The target is an Imm8 family immunity protein from an unclassified Bartonella.

Target sequence: MPKKYTKLISKQLEIKGFHCSDIDNIEKWKPLDNCVFYSLDMYIGYRGEDGSDIYSVMIATREGIAQLKHNNLNRPYKIILIEKYSWQKVKDIIQNILSNAKQIISQIDAQLYLCQYFSWEYEGMINR

Starting minibinder: QYISFNLRVNKKEGEPEIEEIIEIFKEQKLSDDDKRLLETLYDVLDFAPDNGYIYVYVTFDVN

Here is the predicted structure of the unmutated complex.
Amino acid sequence: MPKKYTKLISKQLEIKGFHCSDIDNIEKWKPLDNCVFYSLDMYIGYRGEDGSDIYSVMIATREGIAQLKHNNLNRPYKIILIEKYSWQKVKDIIQNILSNAKQIISQIDAQLYLCQYFSWEYEGMINR
Amino acid sequence: QYISFNLRVNKKEGEPEIEEIIEIFKEQKLSDDDKRLLETLYDVLDFAPDNGYIYVYVTFDVN
Repeated sequence: MPKKYTKLISKQLEIKGFHCSDIDNIEKWKPLDNCVFYSLDMYIGYRGEDGSDIYSVMIATREGIAQLKHNNLNRPYKIILIEKYSWQKVKDIIQNILSNAKQIISQIDAQLYLCQYFSWEYEGMINR
Repeated sequence: QYISFNLRVNKKEGEPEIEEIIEIFKEQKLSDDDKRLLETLYDVLDFAPDNGYIYVYVTFDVN
């Protein structure tokens, strides 16, 4: 009788939804010009499973970042920088980041990978 | 072809990271949009903190 070994199967990360507090219906929003700077919330979980955690990232263009020259940045930011804004470009970049995740077996693996690119909602709770 | 970088930037360390990207592309003809992205990365250094980091994810379309 052959031995069977249960191989740990890596999970696939999946966007469950997007939200932006400053912009209603971010997925259909069309800016009037290329001056874009906003915080995007992402509900990220696993394909085929219910549940998600919230991650965030700043979405910015060159023209949008130039508005920050007059502001003091005292907090760490994670920024996706785009030359020409479109929602499809934002979504494509984020989906590519998720698709590049390898060997996500546990929730800790997911958090470690995603925190390279995004702010996790509990990230500030990590001991120094 | 897309090439992406996830840069960790503060005022002390950001310029060497940008210079590495320029070196990677030194033999390629970048599009005008990609050249503007490089210029924008230098602008980000003006906003970078002295302590701590900002993280900038950028994608170049090189063909």

All structures and effects on binding described here are computed, not measured.

The first round changes the binder's aspartate 33 to glutamate, phenylalanine 47 to asparagine and tyrosine 57 to aspartate. Predicted binding is far weaker, with no reliable pose. In the starting design, Phe47 on helix 2 rests against target Ile65, Leu68 and Leu73, while Tyr57 on strand 2 covers target Ile80, Ile93, Ile97 and Tyr117. Small polar side chains probably suit neither greasy patch. Glutamate keeps the charge with which Asp33 pairs with target Lys84, so it seems the mildest replacement.

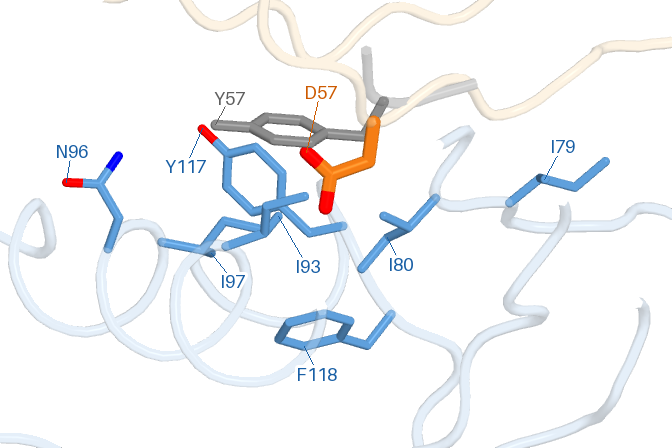
Tyrosine 57 to aspartate, overlaid on the earlier pose near target Ile80, Ile93, Ile97 and Tyr117, with the old side chain gray, the new one orange and target residues blue. In every panel, a dashed line is a polar contact in that particular model; some don't hold up in repeat predictions, and the text doesn't count them.

Round 2 takes tyrosine 55 to leucine, valine 56 to tyrosine and tyrosine 57 to alanine. The modelled interaction gets much weaker, and no trustworthy complex emerges. This stretch of the binder pairs backbone to backbone with target Tyr77, Ile79 and Leu81. Alanine would strip away Tyr57's broad hydrophobic contact, and tyrosine may be too bulky where Val56 meets target Leu81.

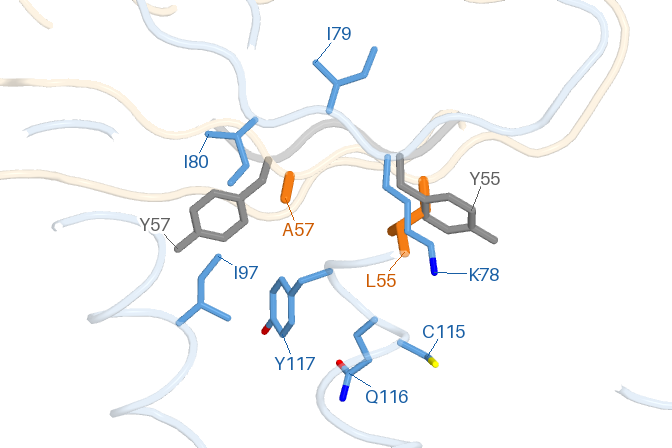
Tyrosine 57 to alanine and tyrosine 55 to leucine, overlaid on the earlier pose near target Lys78, Ile80, Ile97 and Tyr117.

In round 3, aspartate 43 to phenylalanine, phenylalanine 47 to asparagine and valine 56 to methionine are together computed to be unfavorable. The new Phe43 reaches target Ile65 and Ala66, and Met56 adds target Ile79, but Asn47 keeps none of the old ring's contacts. The gains apparently cannot make up for vacating that patch.

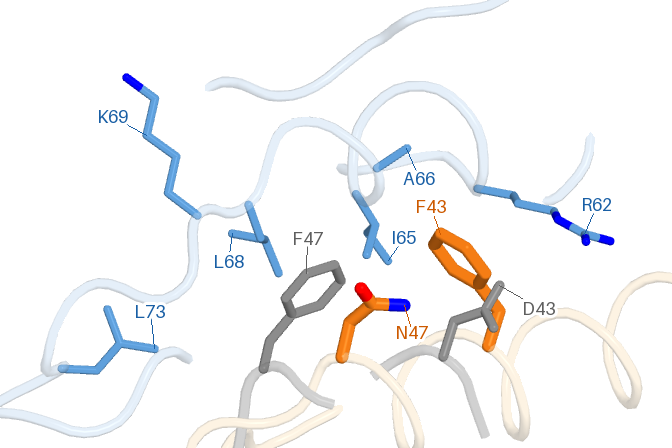
Phenylalanine 47 to asparagine and aspartate 43 to phenylalanine, with target Arg62, Ile65, Ala66, Leu68, Lys69 and Leu73.

Round 4 pairs leucine 41 to isoleucine with valine 44 to phenylalanine, and is expected to reduce affinity. Val44 only grazes target Ile65, whereas Phe44 lies against both Ile65 and Ile79. However, position 41 loses its faint touch on target Leu81, and binder Ile54 leaves target Tyr77. The larger ring may disturb the fit around it.

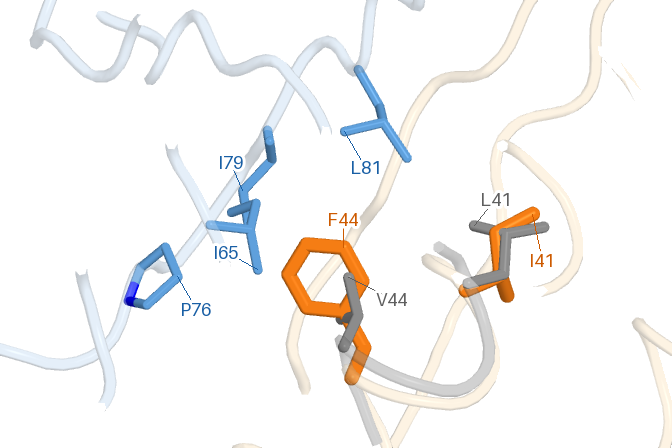
Valine 44 to phenylalanine and leucine 41 to isoleucine, with target Ile65, Pro76, Ile79 and Leu81.

With aspartate 33 to glutamate, leucine 41 to alanine and valine 44 to isoleucine in round 5, predicted binding is much weaker. The binder has no dependable placement. Leu41 and Val44 hardly meet the target to begin with, so their contacts do not explain this. Shrinking Leu41 might loosen the binder's own core, and Glu33 could also contribute.

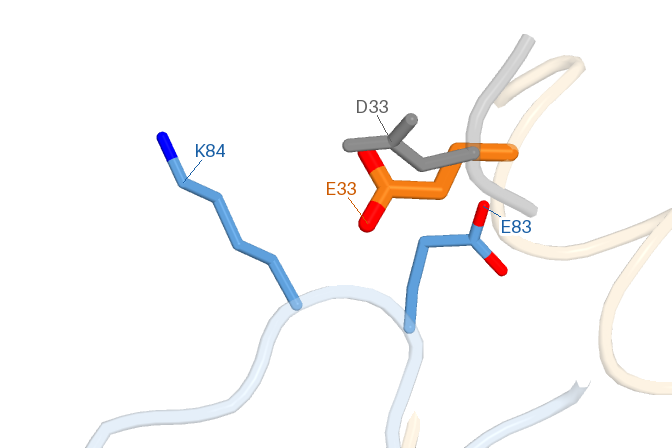
Aspartate 33 to glutamate, beside target Glu83 and Lys84.

Round 6 tries phenylalanine 47 to leucine and isoleucine 54 to histidine, leaving predicted binding about the same. Leu47 touches target Ile65 and Ile79, a narrower footprint than the ring's, and His54 meets target Pro76 and Ile79 in place of Tyr77. Binder Thr59 extends the backbone pairing with target Leu81, while binder Leu37 loses hold of that residue. The trades appear to cancel, and the starting sequence remains the working design.

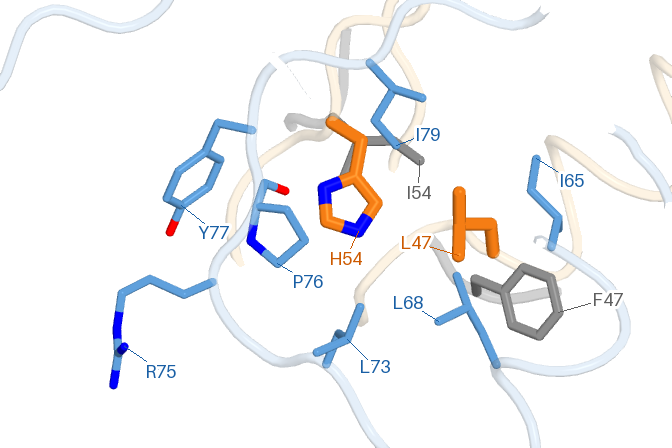
Phenylalanine 47 to leucine and isoleucine 54 to histidine, with target Ile65, Leu68, Pro76, Tyr77 and Ile79.

Round 7 brings asparagine 6 to glutamine and phenylalanine 60 to leucine. The modelled interaction gets stronger, and both join the working design. On strand 1, Gln6 does what Asn6 did, hydrogen bonding to the backbone of target Gln116 and leaning on Tyr117. Neither residue at 60 has a lasting target contact. The gains come elsewhere, as binder Leu37 reaches target Ile82 and binder Asp46 forms a salt bridge with target Lys69, which suggests a subtle reseating of the helix.

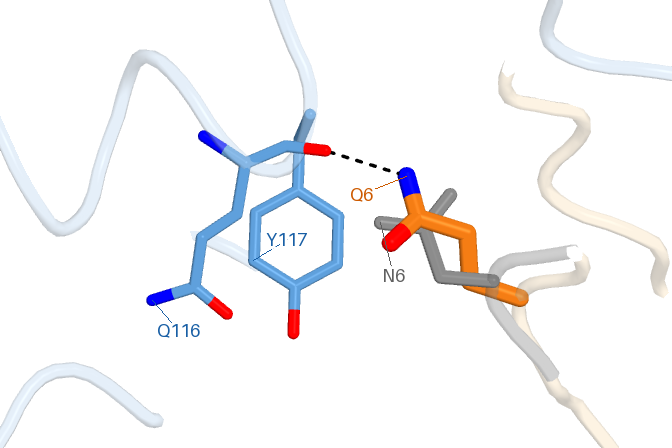
Asparagine 6 to glutamine, beside target Gln116 and Tyr117.

In round 8, aspartate 34 to asparagine plus phenylalanine 47 to leucine is expected to enhance affinity, and both are kept. Asp34 had no stable contact, but Asn34 hydrogen bonds to target Glu83 through both side chain and backbone. A neutral amide plausibly suits that acidic partner better than another carboxylate. Binder Asp33 also moves away from Glu83, while binder Asp61 gains a backbone hydrogen bond to it despite their like charges. Leu47 gives up target Pro76 but holds Ile65, Leu68 and Lys69, so an aromatic ring seems unnecessary there.

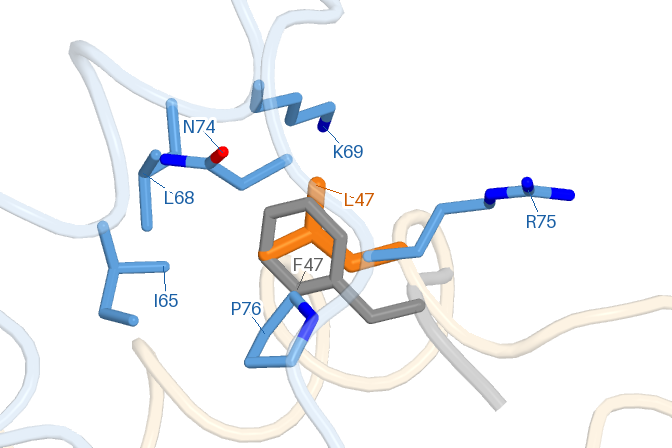
Phenylalanine 47 to leucine, with target Ile65, Leu68, Lys69 and Pro76.

Round 9 combines tyrosine 2 to phenylalanine, leucine 41 to tyrosine and isoleucine 54 to alanine, and is computed to be strongly unfavorable. Phe2 settles against target Asn96, but Tyr41 finds no partner, and Ala54 loses most of isoleucine's contact with target Pro76 and Ile79. Binder Asn34's bonds to target Glu83 also disappear, hinting that the disturbance spreads across the interface.

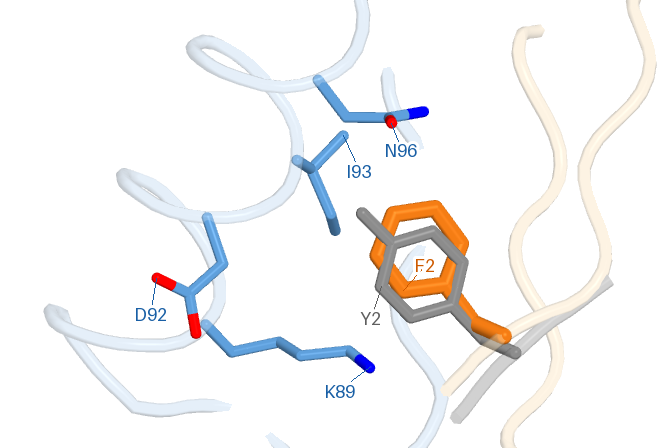
Tyrosine 2 to phenylalanine, with target Lys89, Asp92, Ile93 and Asn96.

Round 10 changes isoleucine 54 to asparagine, leucine 60 to alanine and aspartate 61 to proline. Predicted binding is far weaker, and the pose becomes uncertain. Asparagine is a polar stand-in for the isoleucine lying on target Pro76 and Ile79. Proline has neither a backbone NH to offer target Glu83 nor a charge to continue Asp61's salt bridge with target Lys89. Any of these losses could matter.

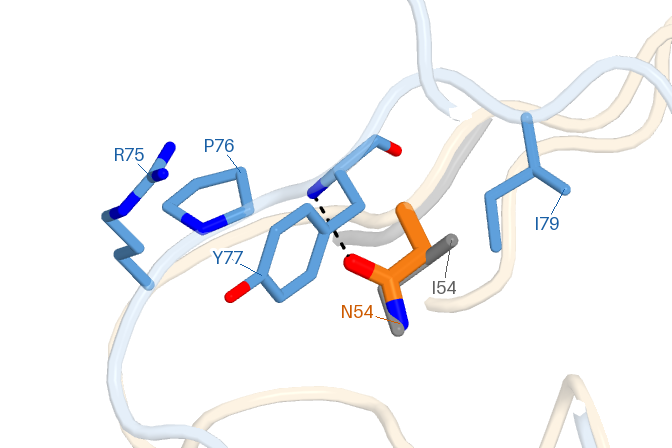
Isoleucine 54 to asparagine, with target Arg75, Pro76, Tyr77 and Ile79.

For round 11, arginine 36 to glutamate and leucine 37 to isoleucine have little effect on expected affinity, and neither is kept. Glu36 turns a like-charge encounter with target Arg62 into a salt bridge. Meanwhile, Ile37 retains target Leu81 and Glu83 but loses Ile82, and binder Asp33 drifts back toward Glu83. These costs may offset the better charge pairing.

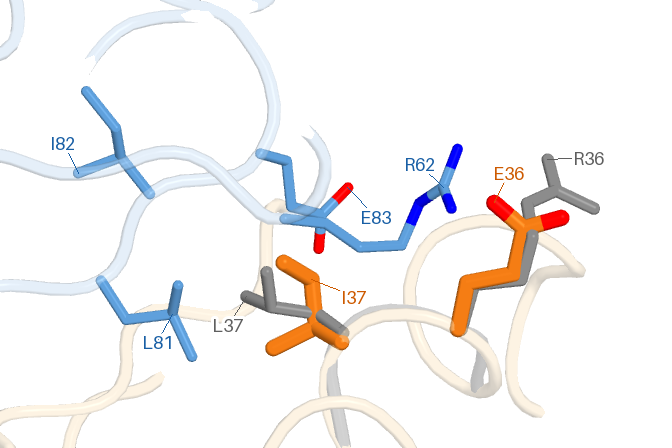
Leucine 37 to isoleucine and arginine 36 to glutamate, with target Arg62, Leu81, Ile82 and Glu83.

Round 12 takes aspartate 46 to glutamine and threonine 59 to phenylalanine. The modelled interaction is essentially unchanged, so the working design stands. Gln46 still touches target Lys69 but cannot form the salt bridge. Phe59 adds target Ile80 and Ile82 to threonine's contact with Ile93, so extra hydrophobic packing may be balancing the lost ion pair.

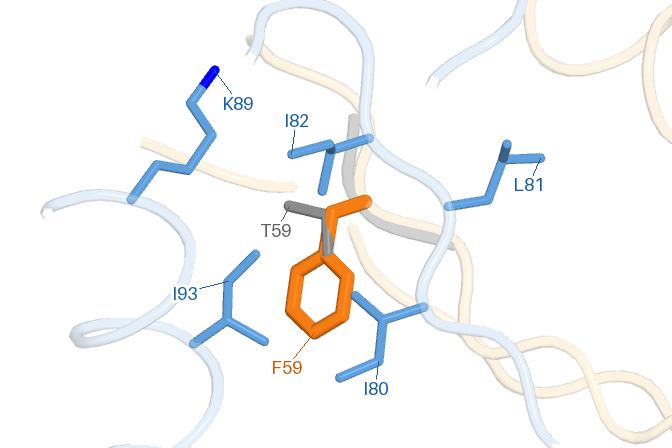
Threonine 59 to phenylalanine, with target Ile80, Leu81, Ile82 and Ile93.

After glutamine 6 to arginine and leucine 60 to phenylalanine in round 13, predicted binding is weaker. Arg6 hydrogen bonds to target Gln116 and Tyr117, though glutamine's bond to the Gln116 backbone is gone. Position 60 only skims target Glu83 either way, but binder Asp61 stops packing against Glu83 and binder Asp33 approaches it again. Since this round alters both positions from round 7, it cannot show which matters more.

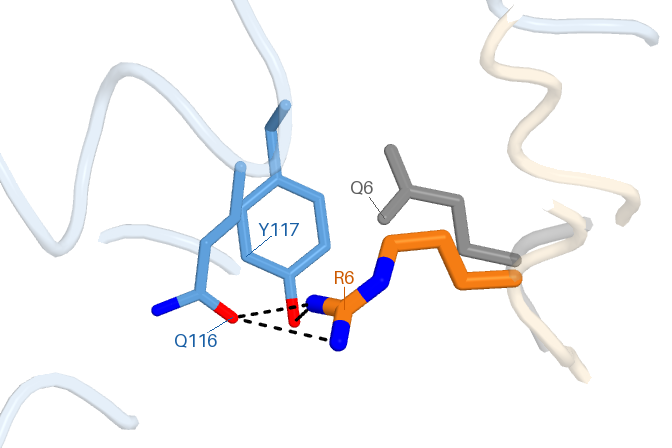
Glutamine 6 to arginine, beside target Gln116 and Tyr117.

Round 14, with leucine 37 to lysine, threonine 40 to valine and aspartate 61 to histidine, is expected to reduce affinity sharply. Lys37 gains a salt bridge with target Glu83 but abandons Leu81 and Ile82, and Val40 loses target Ile65. His61 keeps the backbone bond to Glu83 without the bridge to target Lys89, and binder Asn34 lets go of Glu83. The new ion pair seems poor compensation for so much lost packing and bonding.

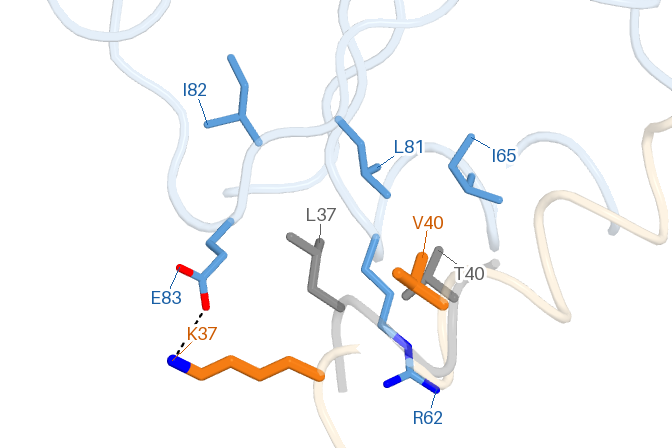
Threonine 40 to valine and leucine 37 to lysine, with target Arg62, Ile65, Leu81, Ile82 and Glu83.

In round 15, asparagine 34 to phenylalanine, tyrosine 55 to valine and aspartate 61 to asparagine make the modelled interaction much weaker. No convincing pose remains. Phe34 lacks the amide that bonds to target Glu83, Asn61 lacks the charge that pairs with target Lys89, and Val55 offers less surface to target Tyr77 and Lys78. Both ends of the paired strand are probably undermined at once.

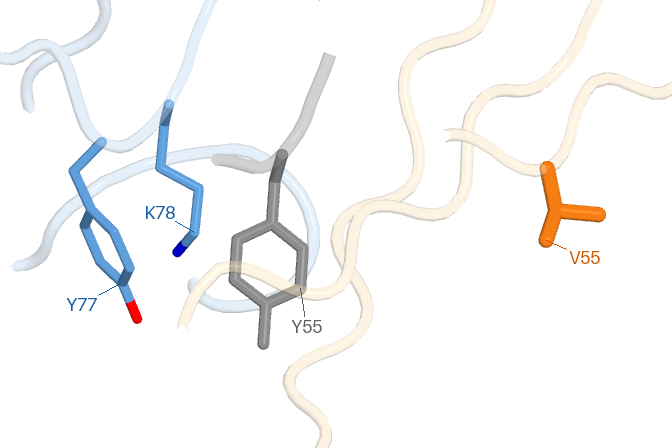
Tyrosine 55 to valine, overlaid on the earlier pose beside target Tyr77 and Lys78.

Round 16 introduces tyrosine 2 to aspartate, serine 31 to phenylalanine and asparagine 34 to valine. The combination is computed to be highly unfavorable. Asp2 forms a salt bridge with target Lys89, but neither Phe31 nor Val34 holds on to the target. The binder shifts, pulling its Arg36 off target Arg62 and its Leu37 off target Leu81. Losing Asn34's hydrogen bonds may be what frees this end of the helix.

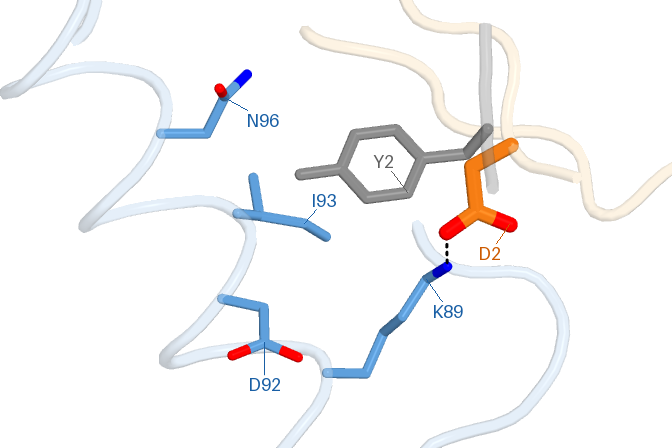
Tyrosine 2 to aspartate, with target Lys89, Asp92, Ile93 and Asn96.

Round 17 changes lysine 12 to glutamate, tyrosine 55 to methionine and threonine 59 to valine. Predicted binding is stronger, and all three enter the working design. Val59 swaps threonine's hydroxyl for a methyl and adds target Ile82 alongside Ile93, a sensible match for this nonpolar spot. Met55 preserves the backbone pairing and the contact with target Lys78, while binder Tyr53 takes over packing against target Tyr77 and hydrogen bonds to it. Binder Tyr2 also bonds to target Asn96. Position 12, in a loop, stays clear of the target, and no single replacement can be credited.

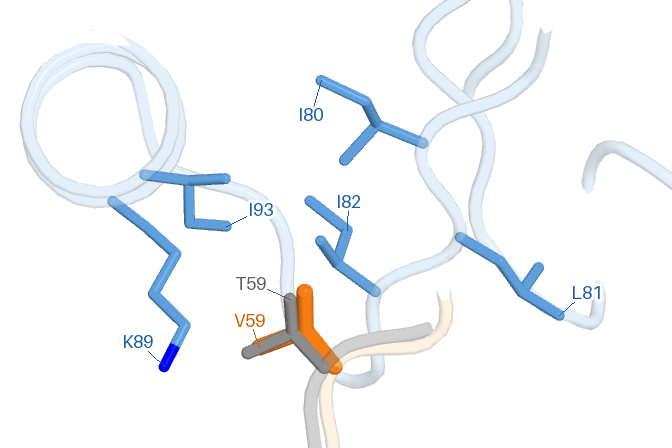
Threonine 59 to valine, with target Ile80, Leu81, Ile82 and Ile93.

In round 18, valine 56 to isoleucine and aspartate 61 to asparagine are expected to reduce affinity. Ile56 adds target Ile79 to its contact with Leu81. Asn61 removes a like charge near target Glu83, but loses the backbone bond to it and keeps only a hydrogen bond to target Lys89. Binder Asn34 also releases Glu83, and binder Leu47 leaves target Ile65. Aspartate's attractions at 61 may outweigh its repulsion.

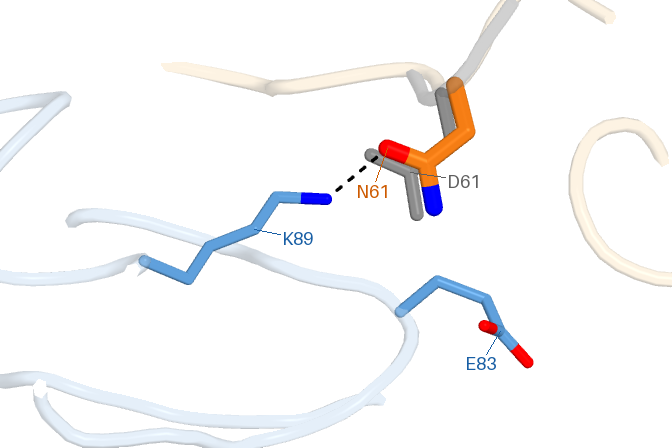
Aspartate 61 to asparagine, with target Glu83 and Lys89.

Round 19 pairs arginine 36 to tryptophan with aspartate 61 to glutamate, and the modelled interaction gets far weaker. Trp36 spreads from target Arg62 onto Leu81 and Glu83. Glu61 keeps the salt bridge with target Lys89, yet the hydrogen bonds from binder positions 34 and 61 to Glu83 vanish. The bulky ring, the longer acid or both may upset the geometry there.

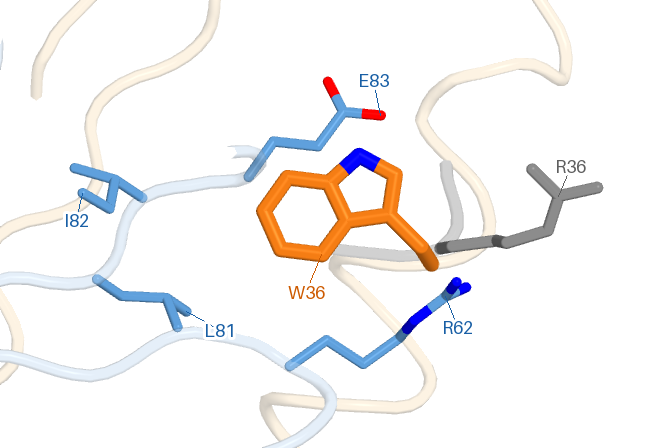
Arginine 36 to tryptophan, with target Arg62, Leu81, Ile82 and Glu83.

The best design overall comes from round 17, with a confidently modelled interface and much stronger predicted binding than the start. It carries Gln6, Glu12, Asn34, Leu47, Met55, Val59 and Leu60.

Final sequence: QYISFQLRVNKEEGEPEIEEIIEIFKEQKLSDDNKRLLETLYDVLDLAPDNGYIMVYVVLDVN

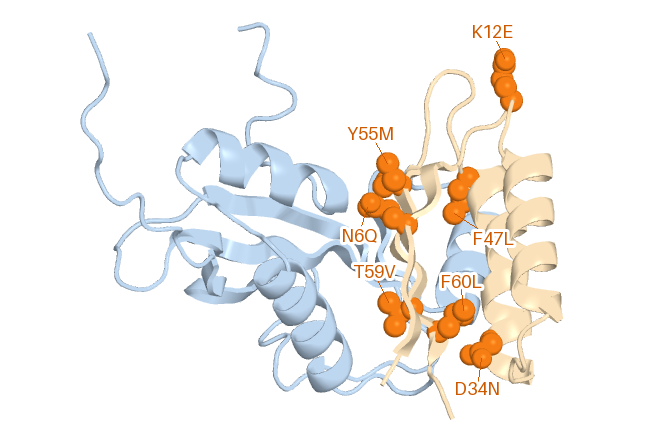
The final complex, with the target pale blue, the binder pale orange and side chains that differ from the start as orange spheres.

For this target, the predictions favor a binder strand that pairs with the backbone of target Tyr77, Ile79 and Leu81 and supplies hydrophobic side chains. Binder Tyr57 covers target Ile80, Ile93, Ile97 and Tyr117, flanked by Ile54, Met55, Val56 and Val59. Beside it, the binder's helix places Leu37 on target Leu81 and Ile82, Thr40 on Arg62, Ile65 and Leu81, and Leu47 on Ile65, Leu68 and Lys69.

Around that core, they favor well-placed polar groups: a neutral amide at binder 34 for target Glu83, aspartate at 61 for Glu83 and Lys89, acids at 43 and 46 for Lys69, and glutamine at 6 for the Gln116 backbone. They weigh against small or polar residues at 57, asparagine at 47, lysine at 37, and replacing Leu41, Asn34 or Asp61, although each of these is only seen alongside other replacements. Extra bulk or a new salt bridge is not expected to help when it costs the existing packing or the hydrogen bonds to target Glu83.